# Editing an antibody against a STAS domain-containing protein

The target is a STAS domain-containing protein from Acetobacteraceae.

Target sequence: MAEAVQGGSPLISLPQRLDTSAAAELKALLLEETGAAEGAVPLLDASEVDYVGGLCLQLLLASGLKVGPCSEKAAEAFALFGVQQQLLEAMDEKESRHDG

Starting antibody Fv, numbered sequentially along each chain: VH: QVQLTESGPGLVAPSQSLSITCTVSGFLLSLYSMHWVRQPPGKGLEWLVVIKYDDDKYYNSALKSRLSISKDNSKSQVFLKMNSLQTDDTAMYYCARRKVFDYWGQGTTLTVSS VL: DIELTQSPATLSVTPGDSVSLSCRASQSIDDDLHWYQQKSHESPRLLIKYVEYRMSGIPSRFSGSGSGTDFTLSINSVETEDFGMYFCQQTYSSPTTFGGGTKLEIK

Modelled complex:
């Protein structure tokens, strides 16, 4: 795969705790990154997320963005809320590397 | 803008204790983990300790008996203490944000010398 | 602890050359491998996280590849500002550890 060396999608790094107190920062972050997009659609980086509250979940869903790297805790939260299809979208077997 | 700034004593005698402070701005300590990492002169990086947003703490096991970490979210400060200093603790000490360190302070030099 | 071995220890190159820096892990670390640059008298700067994701503001001449135990940072057409130290970091298991570094220096 000629492939893997082309660089991945831009990432929007999420706060590690996405509770109600994070909502203002998250909204600002999503608006800034969406307005600055210039080519590839960015992915959300949830790799260090340990908690997802309902308000922040709604902000993520409203962004229309998909999650790239994802922690087990974030993935469990998305599954618990029944939104993994909207956010995690099935990926190829090589997902973690451009996925490969 | 995200900024991290370390401050510490500079020079300390062997067997004494190090106390350094990381002051942050541009984000809330209640939402991010903060780490301490050190770098001896001319050498690589060594992770020391993390304090998570919820105050959980994890230590490099090789140094755990000598380290403590705490924070004050309202003052945006993280505190590192290391006891029983020896000359091989001489290093630059950095605070850094997240597990994959997206922001670093400028570092503060500790020299342990008799 | 997971050891990361970086090679070569030093790369001496002329601006315009393309280079590859290697990081090898003592066990599989999936894609939990990240790259930092540290210029003289500066703090480390995160370049690439999770093998291939370039941080905002990092020039496209930097790219990463690999998986499992073998990872590469590539710099296509080195520029004068690229000279310095490069470190890899694993976050697969605690404690997070760093490689010993590769010094990129002018020939």
């Amino acid at each position: 795969m000629a492939e893997a060396v082309q660089g991945g999608s831009p990432l929007i790094s999420l706060p590690q705790r996405l509770d109600t107190s994070a909502a203002a920062e998250l909204k600002a972050l999503l608006l800034e990154e969406t307005g600055a997009a210039e080519g590839a659609v960015p992915l959300l980086d949830a790799s260090e997320v340990d908690y997802v509250g309902g308000l922040c979940l709604q902000l993520l869903l409203a962004s229309g963005l998909k999650v790239g790297p994802c922690s087990e805790k974030a993935a469990e939260a998305f599954a618990l809320f029944g939104v993994q299809q909207q956010l995690l979208e099935a990926m190829d077997e090589k997902e973690s590397r451009h996925d490969g | 803008q995200v900024q991290l700034t370390e401050s510490g004593p500079g020079l300390v005698a062997p067997s004494q204790s190090l106390s350094i402070t990381c002051t942050v701005s541009g984000f809330l300590l209640s939402l991010y983990s903060m780490h301490w990492v050190r770098q001896p002169p001319g050498k690589g990086l060594e992770w020391l300790v993390v304090i998570k947003y919820d105050d959980d703490k994890y230590y490099n096991s090789a140094l755990k008996s000598r380290l403590s970490i705490s924070k004050d979210n309202s003052k945006s400060q993280v505190f590192l203490k290391m006891n029983s200093l020896q000359t091989d603790d001489t290093a630059m000490y950095y605070c850094a944000r997240r597990k994959v360190f997206d922001y670093w302070g400028q570092g503060t030099t500790l020299t342990v010398s008799s | 602890d997971i050891e990361l071995t970086q090679s070569p220890a030093t790369l001496s190159v002329t601006p315009g050359d393309s280079v590859s820096l290697s990081c090898r892990a003592s066990q599989s670390i999936d894609d939990d491998l990240h790259w930092y640059q540290q210029k003289s008298h500066e703090s480390p700067r995160l370049l690439i996280k999770y093998v291939e994701y370039r941080m905002s503001g990092i020039p496209s001449r930097f790219s990463g590849s690999g998986s499992g135990t073998d990872f590469t940072l590539s710099i296509n057409s080195v520029e004068t500002e690229d000279f310095g130290m490069y470190f890899c970091q694993q976050t697969y298991s605690s404690p997070t550890t760093f490689g010993g570094g590769t010094k990129l220096e002018i020939k």

Every structure and binding effect described here is a computational prediction, not a measurement.

## Design 1

Are VH S30L, VH K99M and VL Y50N together predicted to strengthen or weaken binding?

Neither; predicted binding stays about the same, and the starting antibody remains the current lead. VH L30, like the serine, only grazes target R17. VH 99 hydrogen-bonds to target E48 through its backbone, which methionine preserves. In CDR-L2, VL N50 gives up the tyrosine's hold on target S47 and P69, but framework residue VL K49 gains bonds to target S47 and E48, perhaps compensating.

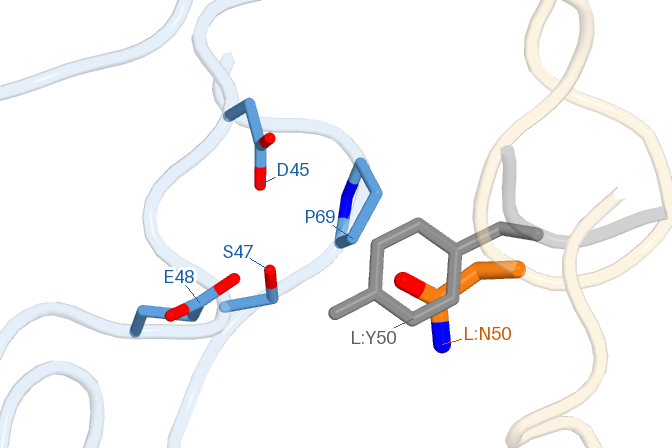
VL Y50N near target S47, E48 and P69, with the old side chain gray, the new one orange and target residues blue. In every panel, a dashed line is a polar contact in that particular model; the description keeps to bonds found in a majority of the models.

## Design 2

What do VH S30F and VH Y32V do to the interaction?

They are predicted to loosen it greatly and are dropped. In CDR-H1 of the current lead, VH Y32 lies against target P15 and hydrogen-bonds to target E25, while VH S30 hardly makes contact. Valine lacks tyrosine's reach and hydroxyl, a plausible cost, but the variant cannot be placed reliably enough to check.

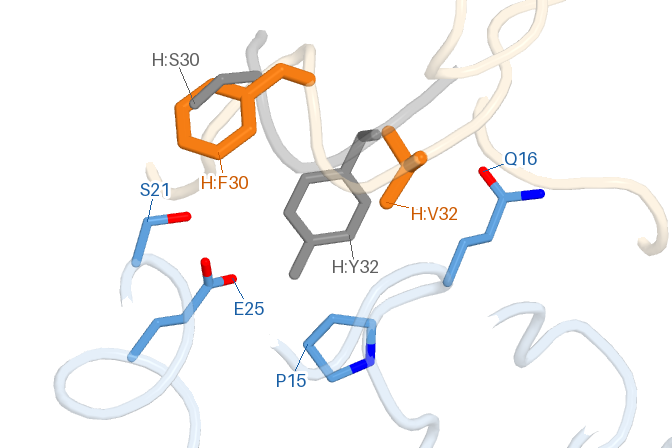
VH Y32V and VH S30F with target P15, Q16, S21 and E25.

## Design 3

True or false: VH S30Y with VH Y53F makes a weaker binder?

True, predicted binding weakens, so neither edit is kept. VH Y30 gains a hydrogen bond to target S21. In CDR-H2, however, VH F53 loses the hydrogen bond to target D50 and the contact with target Q16. Removing that hydroxyl may cost more than the new bond returns.

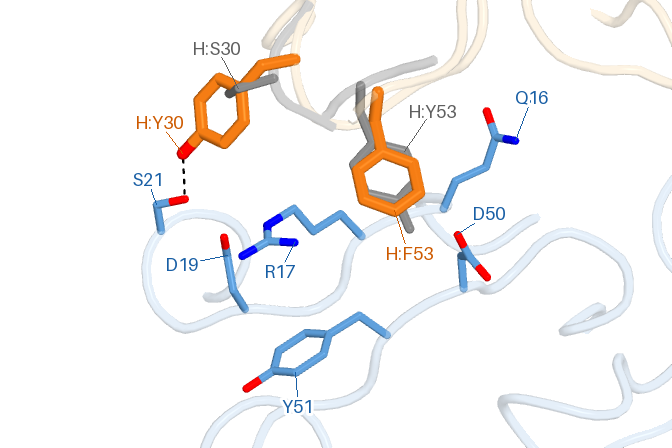
VH Y53F and VH S30Y with target Q16, R17, S21 and D50.

## Design 4

Would a colleague be justified in expecting poorer binding from VL D31E with VL Y53L?

No, predicted binding is comparable, and the current lead stands. VL 31, in CDR-L1, makes no lasting contact either way. VL 53 trades target L11 and P69 for target Q6 as the antibody shifts. New contacts between VL S56 and target E3 may offset losses elsewhere.

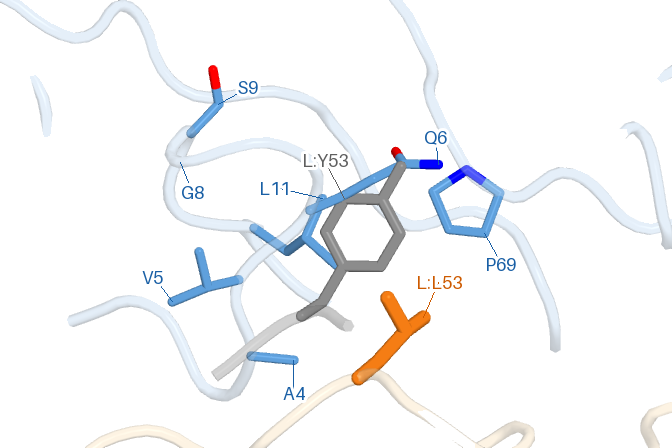
VL Y53L with target Q6, L11 and P69.

## Design 5

Would you keep or drop a variant with VH R98S, VL D31R and VL Y53Q?

Drop it; predicted binding suffers badly. In CDR-H3 of the current lead, VH R98 reaches the backbone of target L14, probably too far for serine, while VL Y53 covers the nonpolar target L11 and P69. Losing either could matter, but no dependable complex emerges, so the cause stays open.

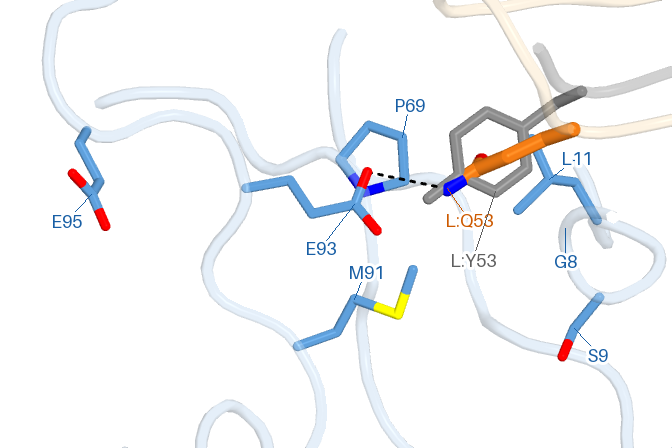
VL Y53Q with target G8, S9, L11 and P69.

## Design 6

True or false: VH L28S, VL D31Q and VL R54H would cost some binding?

False; the antibody gains predicted binding and becomes the current lead. VH S28 hydrogen-bonds to target E25, which the leucine did not engage, although VH Y32 lets go of that glutamate. Where the arginine only brushed target G7, VL H54 settles against it and forms a backbone-to-backbone hydrogen bond with target L11. VL Q31 has no steady partner, so the other two edits are likelier contributors.

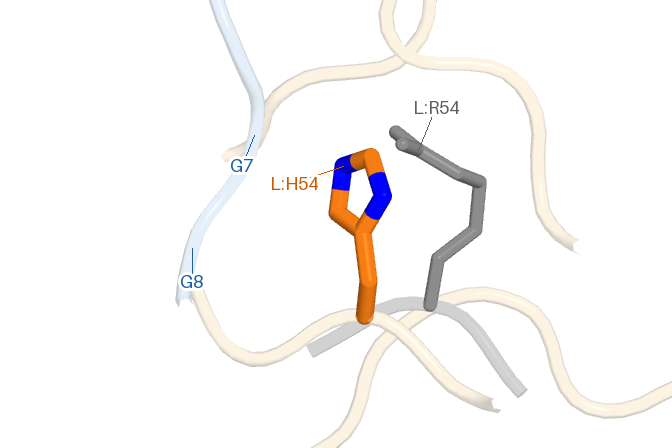
VL R54H with target G7 and G8.

## Design 7

Are VH L31H and VH R98K predicted to strengthen or weaken binding?

They are predicted to strengthen it, and both join the current lead. VH H31 keeps the leucine's contact with target A22 and adds hydrogen bonds to target S21 and E25, so histidine seems to suit this partly polar helix. VH K98 gives up arginine's salt bridge to target E48 but retains the bond to the target L14 backbone. It also hydrogen-bonds to target S13, as VH D102 now does. Either edit, or both, could explain the gain.

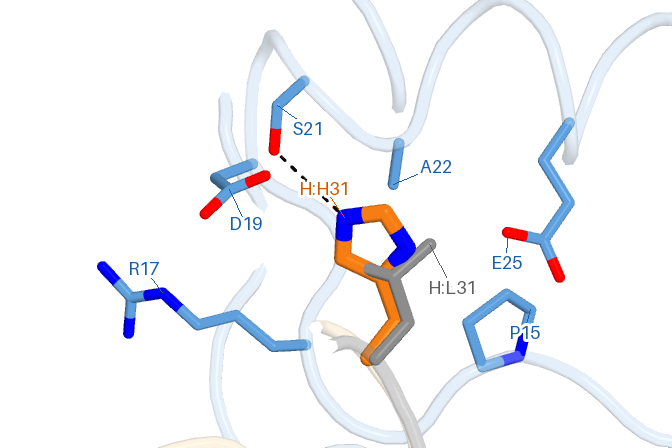
VH L31H with target R17, S21, A22 and E25.

## Design 8

What do VH H31L and VH K98Q do to the interaction?

They loosen the modelled interaction and are discarded. Leucine preserves the backbone bonds to target Q16 and R17, but its side chain cannot hydrogen-bond to target S21 or E25. The uncharged VH Q98 still reaches target L14 but loses target S13. These missing polar contacts probably account for the decline.

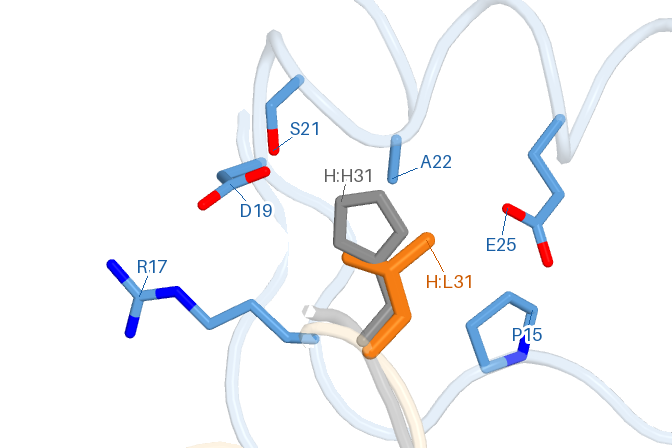
VH H31L with target R17, S21, A22 and E25.

## Design 9

True or false: VH S33G with VH K52S makes a weaker binder?

False; predicted binding barely shifts, and the current lead is unchanged. VH G33 loses the side-chain bond to target Q16 but keeps the backbone one. VH S52 loses the salt bridge to target D50. Both side chains look dispensable, though a regained bond from VH Y32 to target E25 may mask a cost.

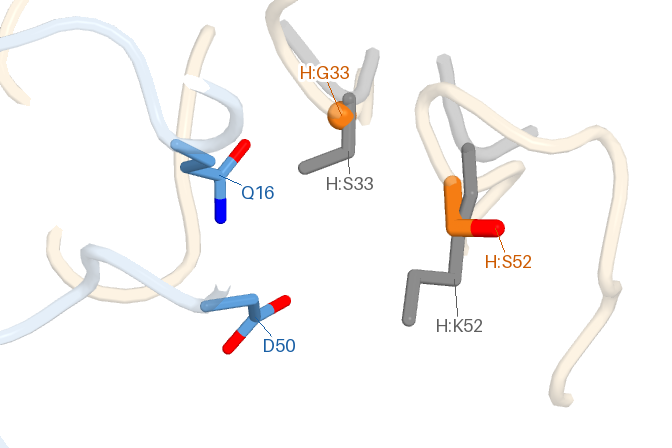
VH S33G and VH K52S with target Q16 and D50.

## Design 10

A colleague expects VH Y53W with VH V100N to bind more poorly than the current lead. Do you agree?

Yes, the prediction sides with your colleague, and the edits are dropped. VH N100 keeps the backbone bond to target E48. VH W53 still hydrogen-bonds to target D50 but no longer rests on target Q16. The bulkier ring may fit less well, though an effect of the asparagine cannot be excluded.

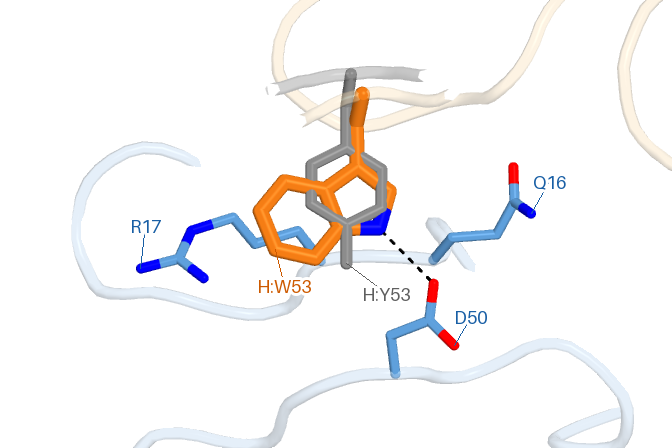
VH Y53W with target Q16, R17 and D50.

## Design 11

Would you keep or drop VH S28T with VH K99R?

Drop the pair; computed binding suffers. VH T28 hydrogen-bonds to target E25, which the serine only skims in the current lead, and VH R99 keeps the backbone bond to target E48. VH Y32 gains target E25 but loses target L14. These contacts do not clearly explain the decline.

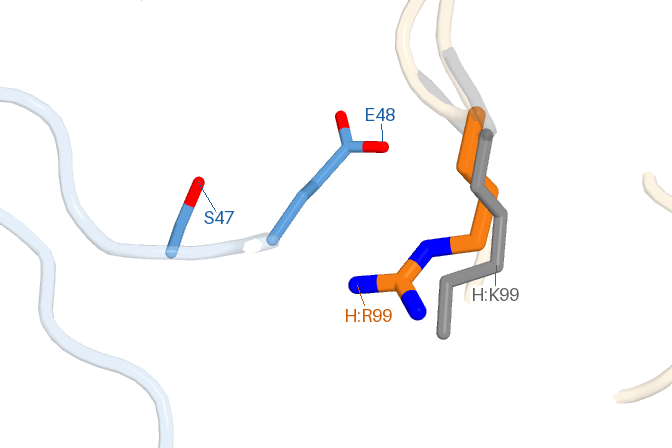
VH K99R with target S47 and E48.

## Design 12

True or false: VH K98R with VL S56R would cost some binding?

True, predicted binding falls, so the current lead stays. VH R98 forms a salt bridge with target E48, and VL R56, replacing a barely engaged serine, forms one with target E33. Yet VH 98 and VH D102 both lose their hydrogen bonds to target S13. Lysine's compact tip may fit that network better than arginine's broad one.

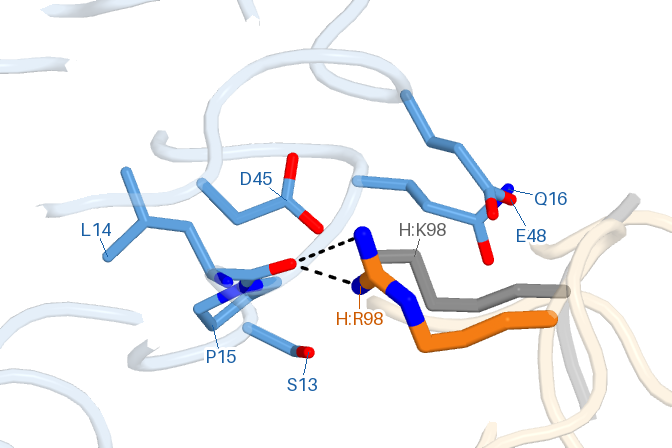
VH K98R with target S13, L14, Q16 and E48.

## Design 13

Are VH Y53K and VL Y50F predicted to strengthen or weaken binding?

They are predicted to weaken it sharply and are left behind. VH K53 replaces tyrosine's packing and hydrogen bond at target D50 with a salt bridge, while VH K52 loses its own bridge there. The neighbouring lysines may compete. VL F50 keeps contact with target S47 and adds target P69, making it the less likely cause.

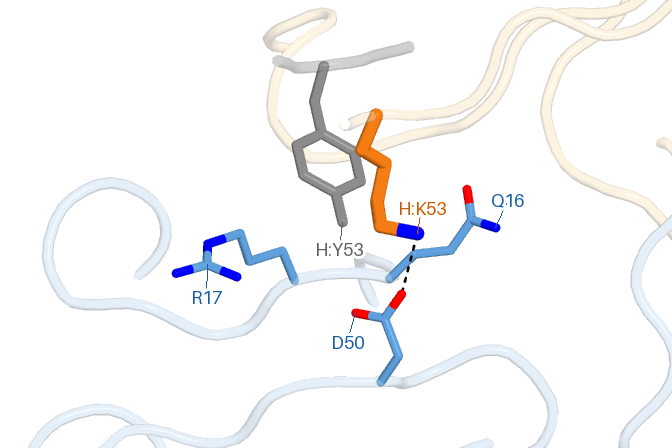
VH Y53K with target Q16, R17 and D50.

## Design 14

What happens to the interaction with VH Y53F and VH K98Y?

It loosens greatly in the prediction, and neither edit is carried forward. VH F53 again cannot hydrogen-bond to target D50, and the VH K52 salt bridge disappears too. VH Y98 reaches the backbone of target L14 and D45 but loses the hydrogen bond to target S13. A bulky, neutral ring may be a poor substitute for lysine near these acidic residues.

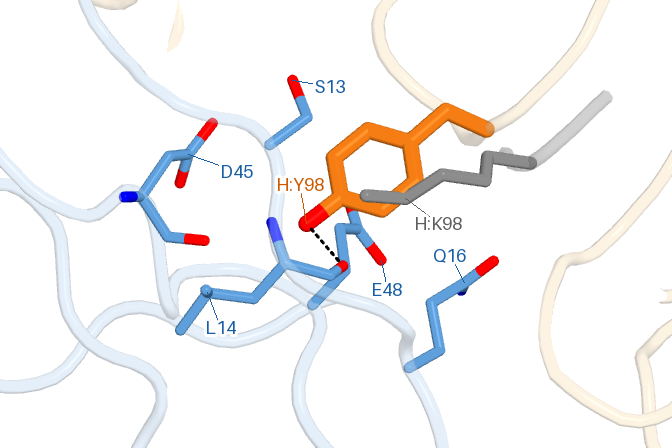
VH K98Y with target S13, L14, D45 and E48.

## Design 15

True or false: VL Y50G with VL E52K makes a weaker binder?

False, it is predicted to bind more strongly and becomes the current lead. VL G50 gives up the contact with target S47, and VL K52 merely grazes target G7, where the glutamate had no steady contact. Direct contacts do not explain the gain. Less crowding, or more positive charge near an acidic surface, might contribute.

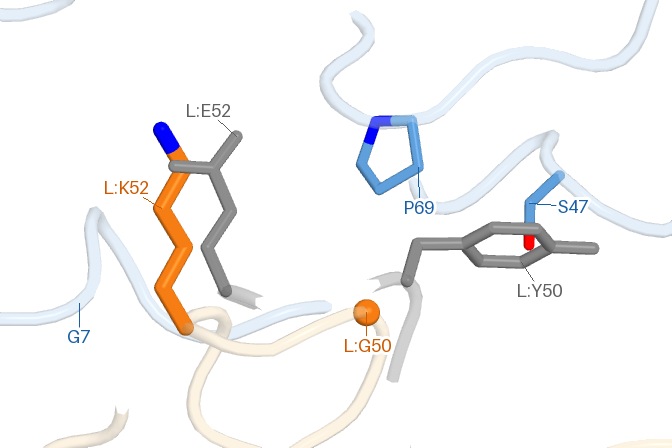
VL Y50G and VL E52K with target G7, S47 and P69.

## Which design comes out best?

Design 15 does, with predicted binding far better than at the start. It carries VH L28S, L31H and R98K, and VL D31Q, Y50G, E52K and R54H.

Final sequence: VH: QVQLTESGPGLVAPSQSLSITCTVSGFSLSHYSMHWVRQPPGKGLEWLVVIKYDDDKYYNSALKSRLSISKDNSKSQVFLKMNSLQTDDTAMYYCARKKVFDYWGQGTTLTVSS VL: DIELTQSPATLSVTPGDSVSLSCRASQSIDQDLHWYQQKSHESPRLLIKGVKYHMSGIPSRFSGSGSGTDFTLSINSVETEDFGMYFCQQTYSSPTTFGGGTKLEIK

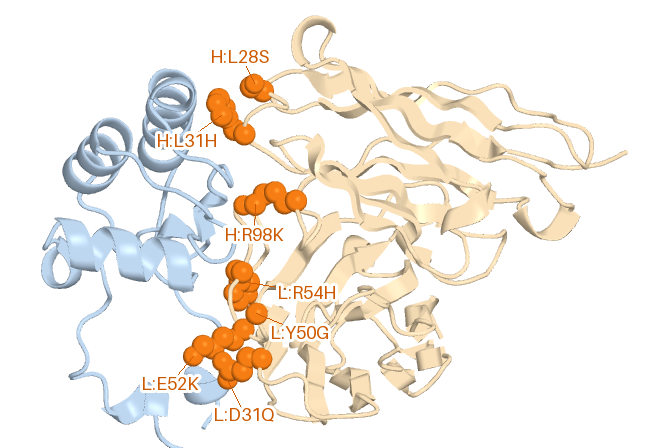
The final complex, with the target pale blue, the antibody pale orange and side chains that differ from the start as orange spheres.

## What does this target want from a binder?

The predictions favor hydrogen bonding along target S13 to R17 and the adjoining helix. Because edits always come in groups, each positional preference is an inference. Histidine suits VH 31, facing target S21 and E25. Lysine suits VH 98, joining VH D102 at target S13. Tyrosine supplies both a ring and a hydroxyl at VH 32, against target P15 and E25, and at VH 53, against target Q16, R17 and D50. VH 99 and VH 100 hold target E48 through their backbones.

On the light chain, the favored design places VL K49 by target D45 and E48, and gathers VL Y53, H54 and M55 around target L11. VL 50 needs no ring, and glycine there does well alongside VL K52.

The predictions argue against replacing the tyrosines at VH 32 and VH 53, exchanging VH K98 for arginine or a neutral residue, and adding salt bridges at the expense of the central hydrogen bonds.